# A nanobody on the helices and strand of an eL8-family protein

The surface covered by this nanobody ran from the face of a helix, across a neighbouring strand and the loop after it, to the helices near the two ends of the target chain. The target was a ribosomal protein eL8/eL30/eS12/Gadd45 domain-containing protein from Amylolactobacillus, and the sequence used may be just one domain of it. All structures and binding outcomes described here were predicted by computation rather than measured.

Target sequence: MIDNKQKVLNLLGLAQKAGKVISGTEMVAHAIQGKTVNLVLLASDSSENTIKEFAFLSDKFQIQLVSTFSSQEISDALGKKRKVVAVQDRGFSRAMLDKLNKECD

Starting nanobody: QVQLVESGGGLVQAGASLRLSCAASGSLSGIIAINMGWYRQAPGKQRELVAAIDANYGGRNYADSVKGRFTISRDRAKNMVYLQMNSLKPEDTAVYYCNFRYVSRGELYDSWGQGTQVTVSS

In silico complex, binder last:
Amino acid sequence: MIDNKQKVLNLLGLAQKAGKVISGTEMVAHAIQGKTVNLVLLASDSSENTIKEFAFLSDKFQIQLVSTFSSQEISDALGKKRKVVAVQDRGFSRAMLDKLNKECD
Amino acid sequence: QVQLVESGGGLVQAGASLRLSCAASGSLSGIIAINMGWYRQAPGKQRELVAAIDANYGGRNYADSVKGRFTISRDRAKNMVYLQMNSLKPEDTAVYYCNFRYVSRGELYDSWGQGTQVTVSS
């Protein structure tokens, strides 16, 4: 059985294959400031400075921030080492957020 | 700055249920919440994550050992976080700590409660 957390990670992988994911601290920070992203995933094991930066930016620019996934989980979903990623698609972002807000088996 | 108080622990028999509560108080205005969670520490072991909830969208993460038995929830209006613990096992015996991770005035904080003892007898 695939839980909602794994469903979100699967959607992230699909978004990556569709070319709707950007990654990297500088790239994602720039995109937040330009309001060109719908959802940011911040690895729970990121450095304190990274967490402070993206918490501040996401709050200031009203971008959706999710911080419950480890860098290993995000990296496995994308096939690359990543700590900060963003989804640039309203459809993928909404589907991912809907899974996160719903607790069903 | 944010204070956490746990309650709801106790001694129960295997198969019973308990509900832990965590009340957050203090300087809550102007903070940027990251997540809230429950951790536990059994004697001679390291503190481990039990359950966490994303502060913004309610996404939840559970340790494999408690999945399907424990449920984390929150009441934003009352600044409360709960852990419903069903089908308790002796292996769940530990001190349970509430955690709140947030940013205030550009600094990252982890607030911890005092802990509440849960003891499950066979």

Residues are numbered sequentially along each chain, without an antibody numbering scheme. In the starting model, the binder's CDR1 and CDR3 lay against the target helix running from Glu48 to Asp59, while CDR2 reached across target Gln64, Ser67 and Thr68 toward the terminal helices.

## CDR2 and the neighbouring CDR1

The first variant, Ile34→Pro + Gly58→Asn, was a predicted regression from the starting design. Binder Ile34, in CDR1, had packed on target Ile51 and hydrogen-bonded through its backbone to Ser67, while Gly58 in CDR2 only grazed target Leu100 and Asn101. The variant could not be placed reliably on the target. Proline lacks a backbone NH and may have distorted CDR1, but the two edits could not be separated.

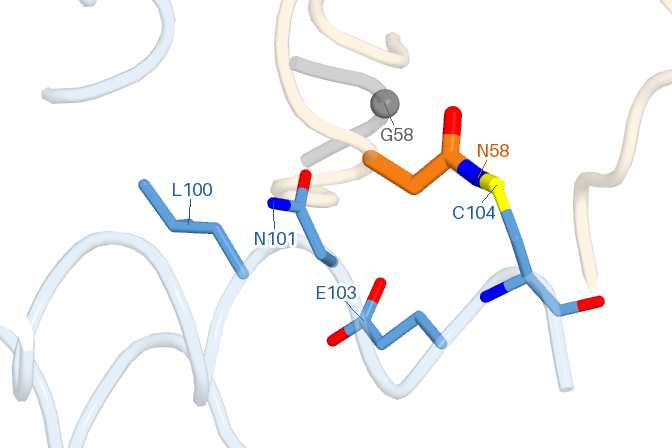
Gly58→Asn near target Leu100 and Asn101, with the old side chain gray, the new one orange and target residues blue. Throughout, dashed lines are the polar contacts of just the one model drawn; a bond that most other predictions lack is treated as absent in the text.

Applied to the starting design, Tyr57→Thr + Gly59→Gln was predicted to disfavor binding. Binder Tyr57 had hydrogen-bonded to target Gln64 and packed on Gln64, Leu97 and Asn101, and Gly59 had lightly touched target Thr68 and Leu100. No dependable pose emerged. Threonine may have offered too little nonpolar surface, or glutamine may have crowded a tight spot.

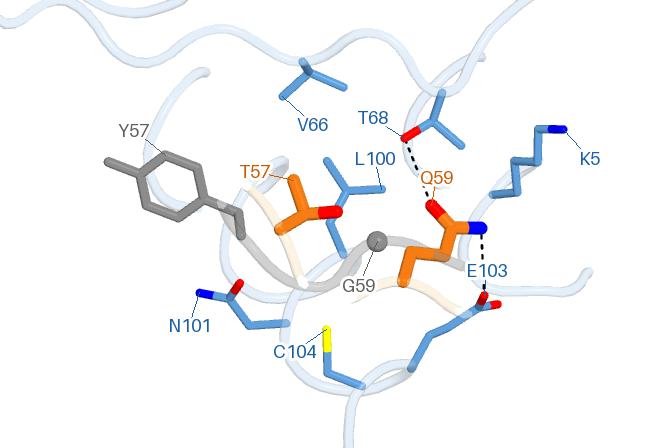
Tyr57→Thr + Gly59→Gln, with target Val66, Thr68, Leu100 and Asn101.

If Asp54→Glu + Arg60→Ser were made, the prediction ran, binding would probably be compromised. In CDR2, Asp54 had hydrogen-bonded to the backbone of target Ser67 and packed on Thr68, while Arg60 rested on target Glu103. The new complex was too uncertain to interpret. Glutamate keeps the charge but reaches further, which could spoil a closely fitted hydrogen bond, though the serine might equally have been responsible.

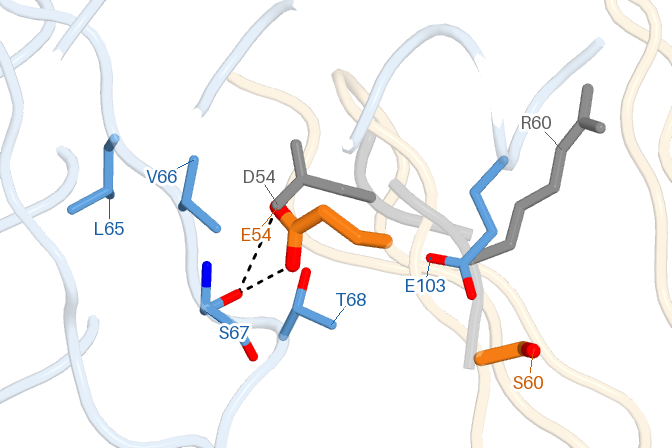
Asp54→Glu + Arg60→Ser beside target Ser67, Thr68 and Glu103.

Swapped into the starting design, Ala33→Ser + Gly58→Lys boosted predicted binding, and both edits were carried forward. Binder position 33 made no lasting contact before or after, and Lys58 merely brushed target Leu100 and Asn101, as glycine had.

The differences lay elsewhere. Binder Asn35 gained a hydrogen bond to target Ser67, and Asp54 packed on target Val66. Binder Ile34 left target Ile51, Tyr57 lost its hydrogen bond to Gln64, and Arg60 stopped packing on Glu103. The loops seemed to have resettled, but the contacts credited neither edit.

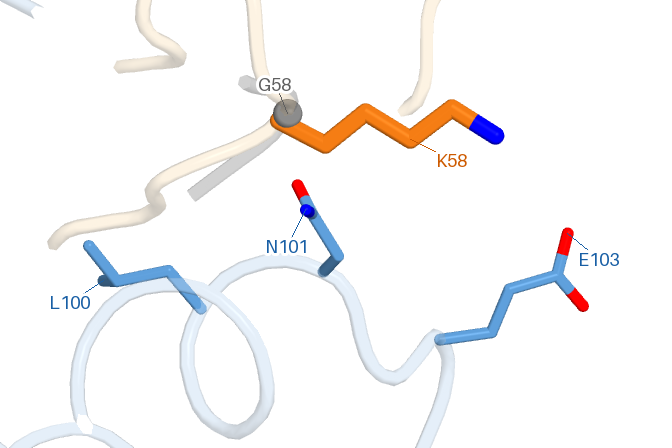
Gly58→Lys beside target Leu100, Asn101 and Glu103.

Once Asp54→Ser + Asn61→Glu was in the sequence, predicted affinity was far lower than for the best design so far. Binder Asp54 had hydrogen-bonded to target Ser67, including its backbone. Asn61, also in CDR2, had packed on and hydrogen-bonded to target Lys5 and Thr68. Glutamate near a lysine might look attractive, yet no credible pose was found, perhaps because two fitted polar side chains had changed length at once.

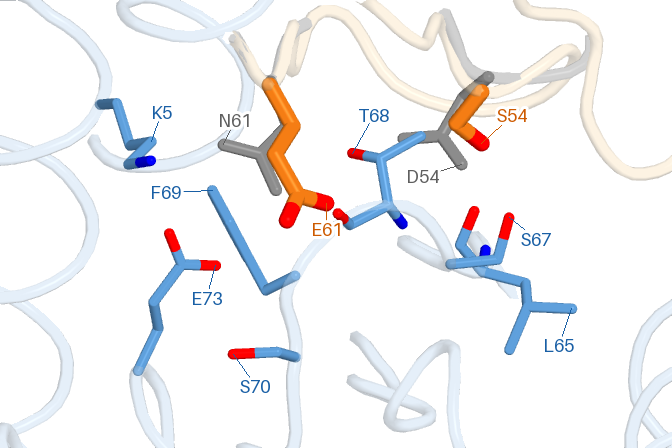
Asp54→Ser + Asn61→Glu laid onto the earlier design's pose, with target Lys5, Ser67, Thr68 and Glu73.

## The helix face and the Thr68 loop

With Ile32→Leu + Gly106→Arg in place, modelled binding was much weaker than for the best design so far. Ile32 in CDR1 had packed on target Ala55 and Asp59, and Gly106 in CDR3 had just reached target Lys52. The variant's placement was unreliable. Leucine branches at a different carbon from isoleucine, and arginine would bring positive charge near Lys52, so either edit could have contributed.

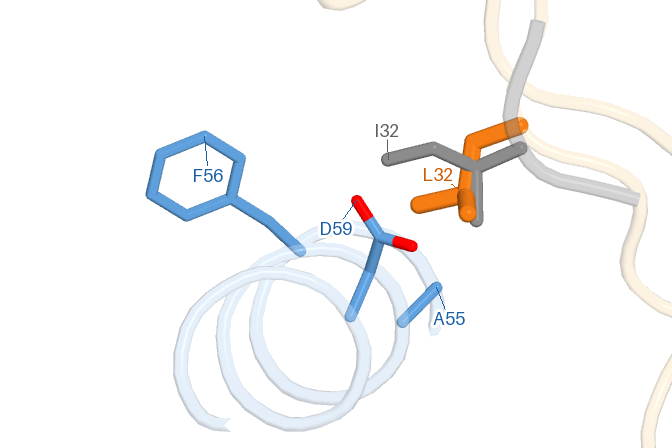
Ile32→Leu against target Ala55, Phe56 and Asp59.

The next variant, Gly59→Phe + Asn61→Tyr, marked a large predicted regression from the best design so far. Binder Gly59 had sat close to target Thr68 and Leu100, and Asn61 had held target Lys5 and the Thr68 backbone through hydrogen bonds. There was no trustworthy pose to inspect, but two aromatic rings plausibly needed more room than this stretch offered.

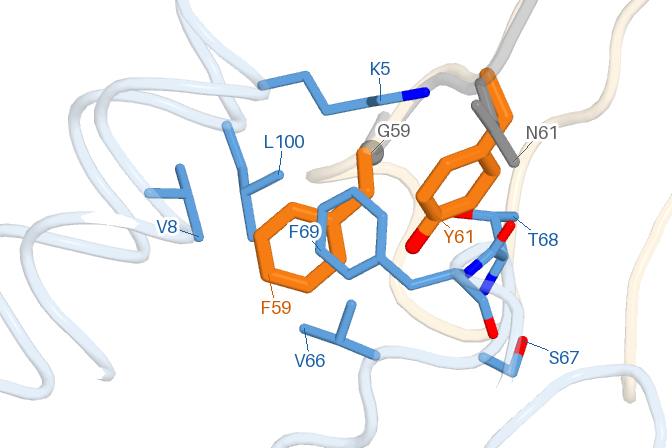
Gly59→Phe + Asn61→Tyr laid onto the earlier design's pose, with target Lys5, Val8, Thr68 and Leu100.

## The patch around Val66, Leu97 and Leu100

Applied to the best design so far, Tyr57→Phe + Lys58→Leu strongly favored binding in the prediction, and both edits were kept. Binder Tyr57 had packed on target Gln64, Leu65 and Leu97, whereas Phe57 only skimmed Leu100. Position 58 went the other way: lysine had hardly touched the target, but leucine packed on Gln64, Val66, Leu97 and Leu100.

Binder Asn56 also gained a hydrogen bond to the target Leu65 backbone, and the Gly59 backbone gained one to Thr68, while Ile34 lost its bond to Ser67. Covering a largely nonpolar patch with an aliphatic side chain was a likely benefit, although neither edit was tried alone.

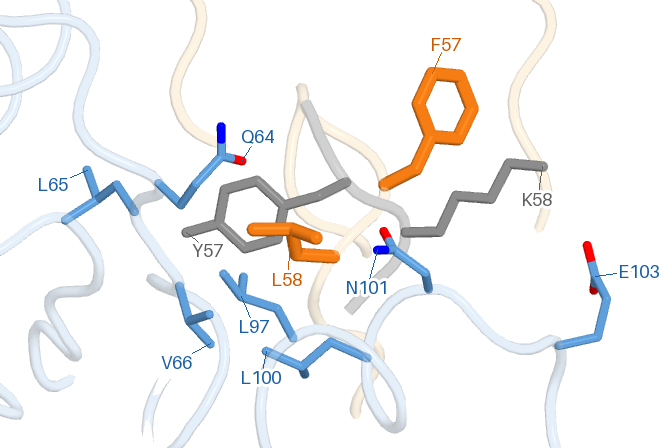
Tyr57→Phe + Lys58→Leu, with target Gln64, Val66, Leu97 and Leu100.

If Leu58→Ile were made, binding would probably be compromised, according to the model. Isoleucine still packed on target Gln64 and Leu100 but no longer on Val66 or Leu97. Binder Asp54 lost packing and a hydrogen bond at target Thr68, and Asn56 lost its bond to Leu65. New contacts from binder Asn35 to the target Ser67 backbone and from Asn61 to Phe69 apparently did not compensate. Since these side chains are isomers, shape seemed to matter as well as hydrophobicity.

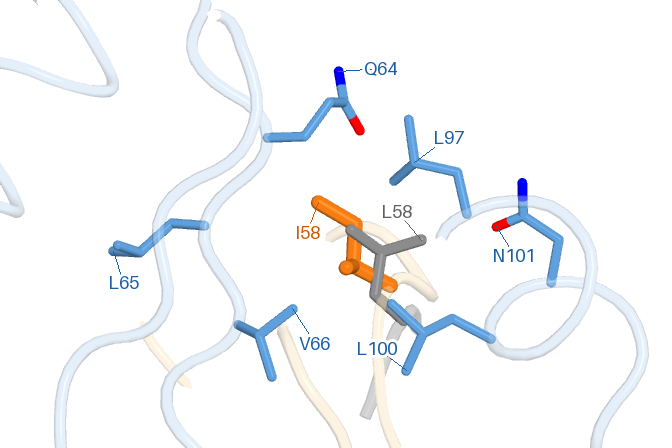
Leu58→Ile beside target Gln64, Val66, Leu97 and Leu100.

## Ile51, Ala55 and the Ser67–Thr68 loop

Swapped into the best design so far, Ile32→Thr + Arg101→Glu severely impaired predicted binding. Binder Ile32 had packed on target Ala55 and Asp59, and Arg101 in CDR3 on target Ile51. The model settled on no convincing arrangement. Reduced nonpolar contact and a reversed charge were both possible causes.

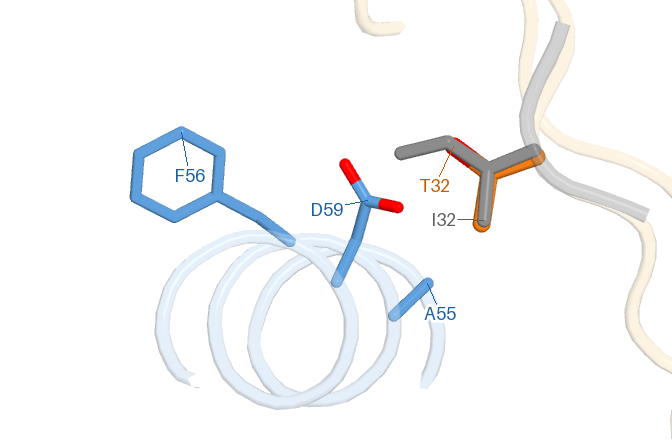
Ile32→Thr against target Ala55, Phe56 and Asp59.

Once Asp54→Thr was in the sequence, computed affinity was far lower. By this stage binder Asp54 packed on target Val66 and Thr68 and hydrogen-bonded to Ser67 and Thr68, including their backbones. With threonine, the pose became uncertain. This lone edit suggested that the loop needed a short carboxylate to accept its hydrogen bonds, consistent with the earlier glutamate and serine variants.

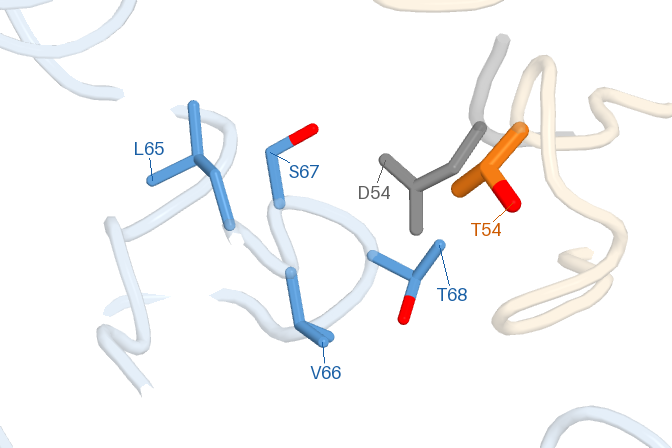
Asp54→Thr beside target Leu65, Val66, Ser67 and Thr68.

With Arg60→Ser in place, predicted binding was much weaker than for the best design so far. Binder Arg60 had only glancing contacts with target Lys5, Thr68, Phe69 and Glu103, whereas serine hydrogen-bonded to Glu103. Binder Ile34 also regained its bond to target Ser67. However, binder Asp54 and Gly59 lost hydrogen bonds to target Thr68, and Asn56 lost its bond to Leu65. Arginine may have helped position CDR2, a role its own light contacts did not reveal.

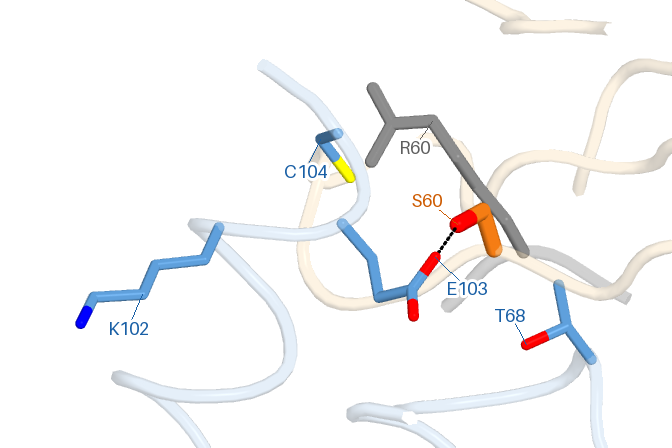
Arg60→Ser near target Thr68, Lys102 and Glu103.

The variant Arg60→Ser + Asn61→Asp was a steep predicted regression from the best design so far. This time binder Ser60 merely brushed target Lys5, Thr68 and Cys104. Asp61 formed a salt bridge with target Lys5, replacing asparagine's hydrogen bonds to Lys5, Glu73 and the Thr68 backbone.

Binder Ile34 again bonded to target Ser67, but Ala52 came off target Thr68, Asp54 off Val66 and Asn56 off Leu65. The salt bridge did not rescue the serine variant, and the effect of aspartate alone remained unknown.

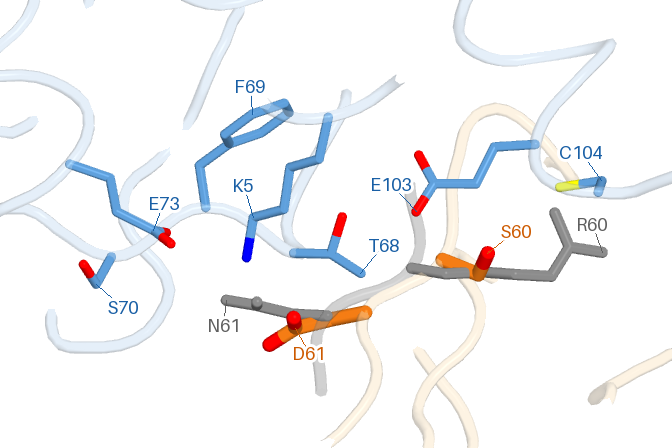
Arg60→Ser + Asn61→Asp, with target Lys5, Thr68, Glu73 and Glu103.

Applied to the best design so far, Gly59→Arg + Gly106→Arg was predicted to disfavor binding strongly. The backbone of binder Gly59 had hydrogen-bonded to target Thr68, and Gly106 had grazed target Lys52. No reliable pose resulted. Crowding or repulsion from target lysines was conceivable, but could not be assigned to either site.

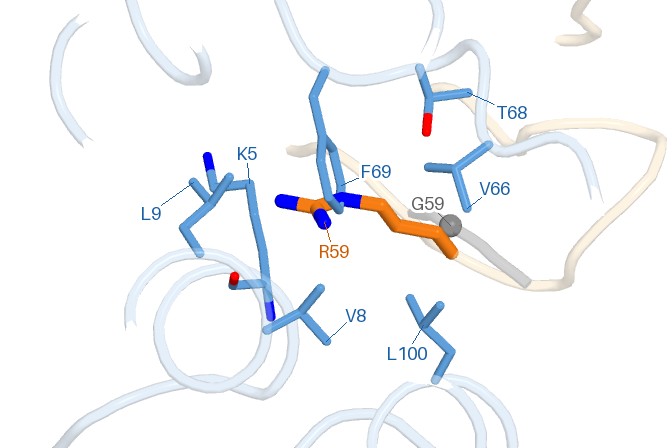
Gly59→Arg laid onto the earlier design's pose, with target Lys5, Val8, Thr68 and Leu100.

## The strand from Gln64 to Val66

If Asn56→Gly were made, binding was expected to be compromised. Binder Asn56 had hydrogen-bonded to the target Leu65 backbone, whereas glycine kept no stable contact. Binder Asp54 and Gly59 also lost hydrogen bonds to target Thr68, and Leu58 came off Val66. Glycine's flexibility may have loosened the whole CDR2 turn.

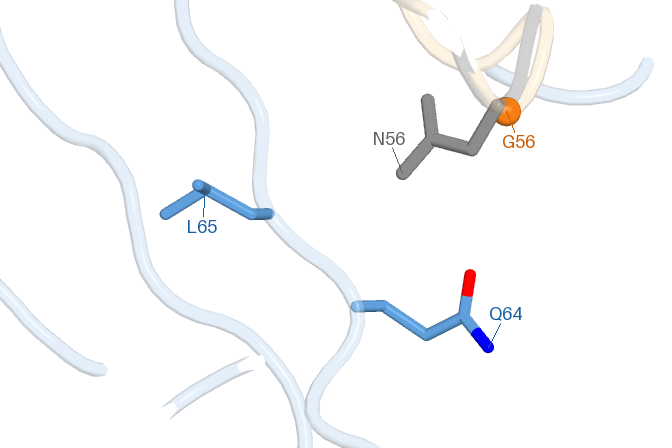
Asn56→Gly beside target Gln64 and Leu65.

Swapped into the best design so far, Phe57→Pro boosted predicted binding and was retained. Phenylalanine had scarcely reached target Leu100, but proline packed on Gln64, Leu65, Val66, Leu97 and Leu100. Binder Leu58 gave up its packing on target Gln64 and Val66 and gained a backbone hydrogen bond to Asn101.

Binder Asn56 now bonded to target Leu65 backbone to backbone, replacing its earlier link, and Arg60 bonded to the target Leu100 backbone. Proline's compact ring probably both filled the patch and stiffened the turn.

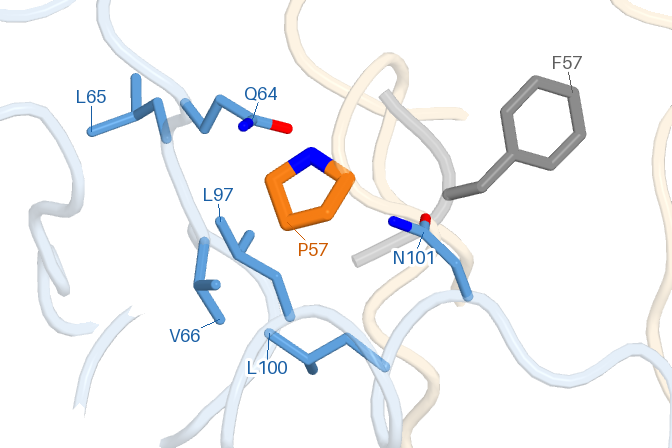
Phe57→Pro, with the old binder laid onto the new pose, among target Gln64, Leu65, Val66, Leu97 and Leu100.

## The whole interface

The best design overall carried Ala33→Ser + Tyr57→Pro + Gly58→Leu relative to the start. Its predicted binding was far better, and its interface was modelled with confidence.

Final nanobody: QVQLVESGGGLVQAGASLRLSCAASGSLSGIISINMGWYRQAPGKQRELVAAIDANPLGRNYADSVKGRFTISRDRAKNMVYLQMNSLKPEDTAVYYCNFRYVSRGELYDSWGQGTQVTVSS

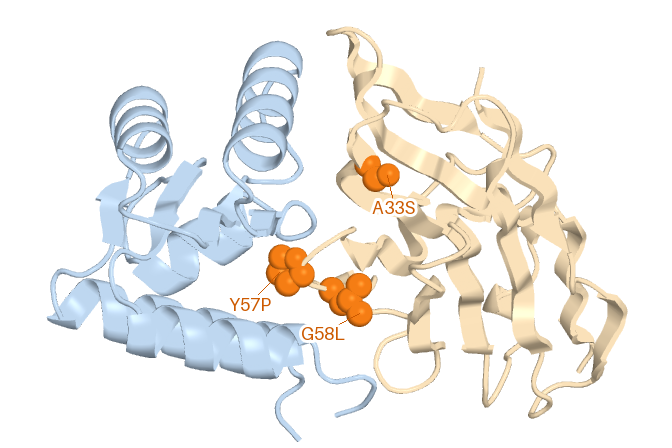
The final complex, with the target pale blue, the binder pale orange and the side chains differing from the start as orange spheres.

## What this target wants from a binder

The predictions favored a closely fitted CDR2. Its polar anchor was Asp54, bonded to target Ser67 and Thr68, supported by CDR1 Asn35 at Ser67 and by Asn61 at target Lys5, Thr68 and Glu73. The target's Val66, Leu97 and Leu100 patch favored compact nonpolar cover, supplied by binder Pro57, and leucine had beaten isoleucine next door at 58. Binder Asn56 paired with the target strand, and Arg60 reached the backbone of target Leu100 and Lys102.

On the helix face, the favored design kept binder Ile32 and Ile34 on target Ala55, Val103 on Lys52 and Leu108 on Glu48, Ile51 and Lys52, with binder Glu107 salt-bridged to Lys52. Several of these residues were never varied, nor was framework Lys67, whose like charge lay near target Lys5.

The predictions argued against threonine at binder position 54, glycine at 56 and serine at 60. Evidence from paired edits also cautioned against replacing binder Ile32 or Asn61, enlarging Gly59, or placing arginine at 106. A new hydrogen bond or salt bridge was not favored when it came with the loss of CDR2's contacts along the target's strand and loop.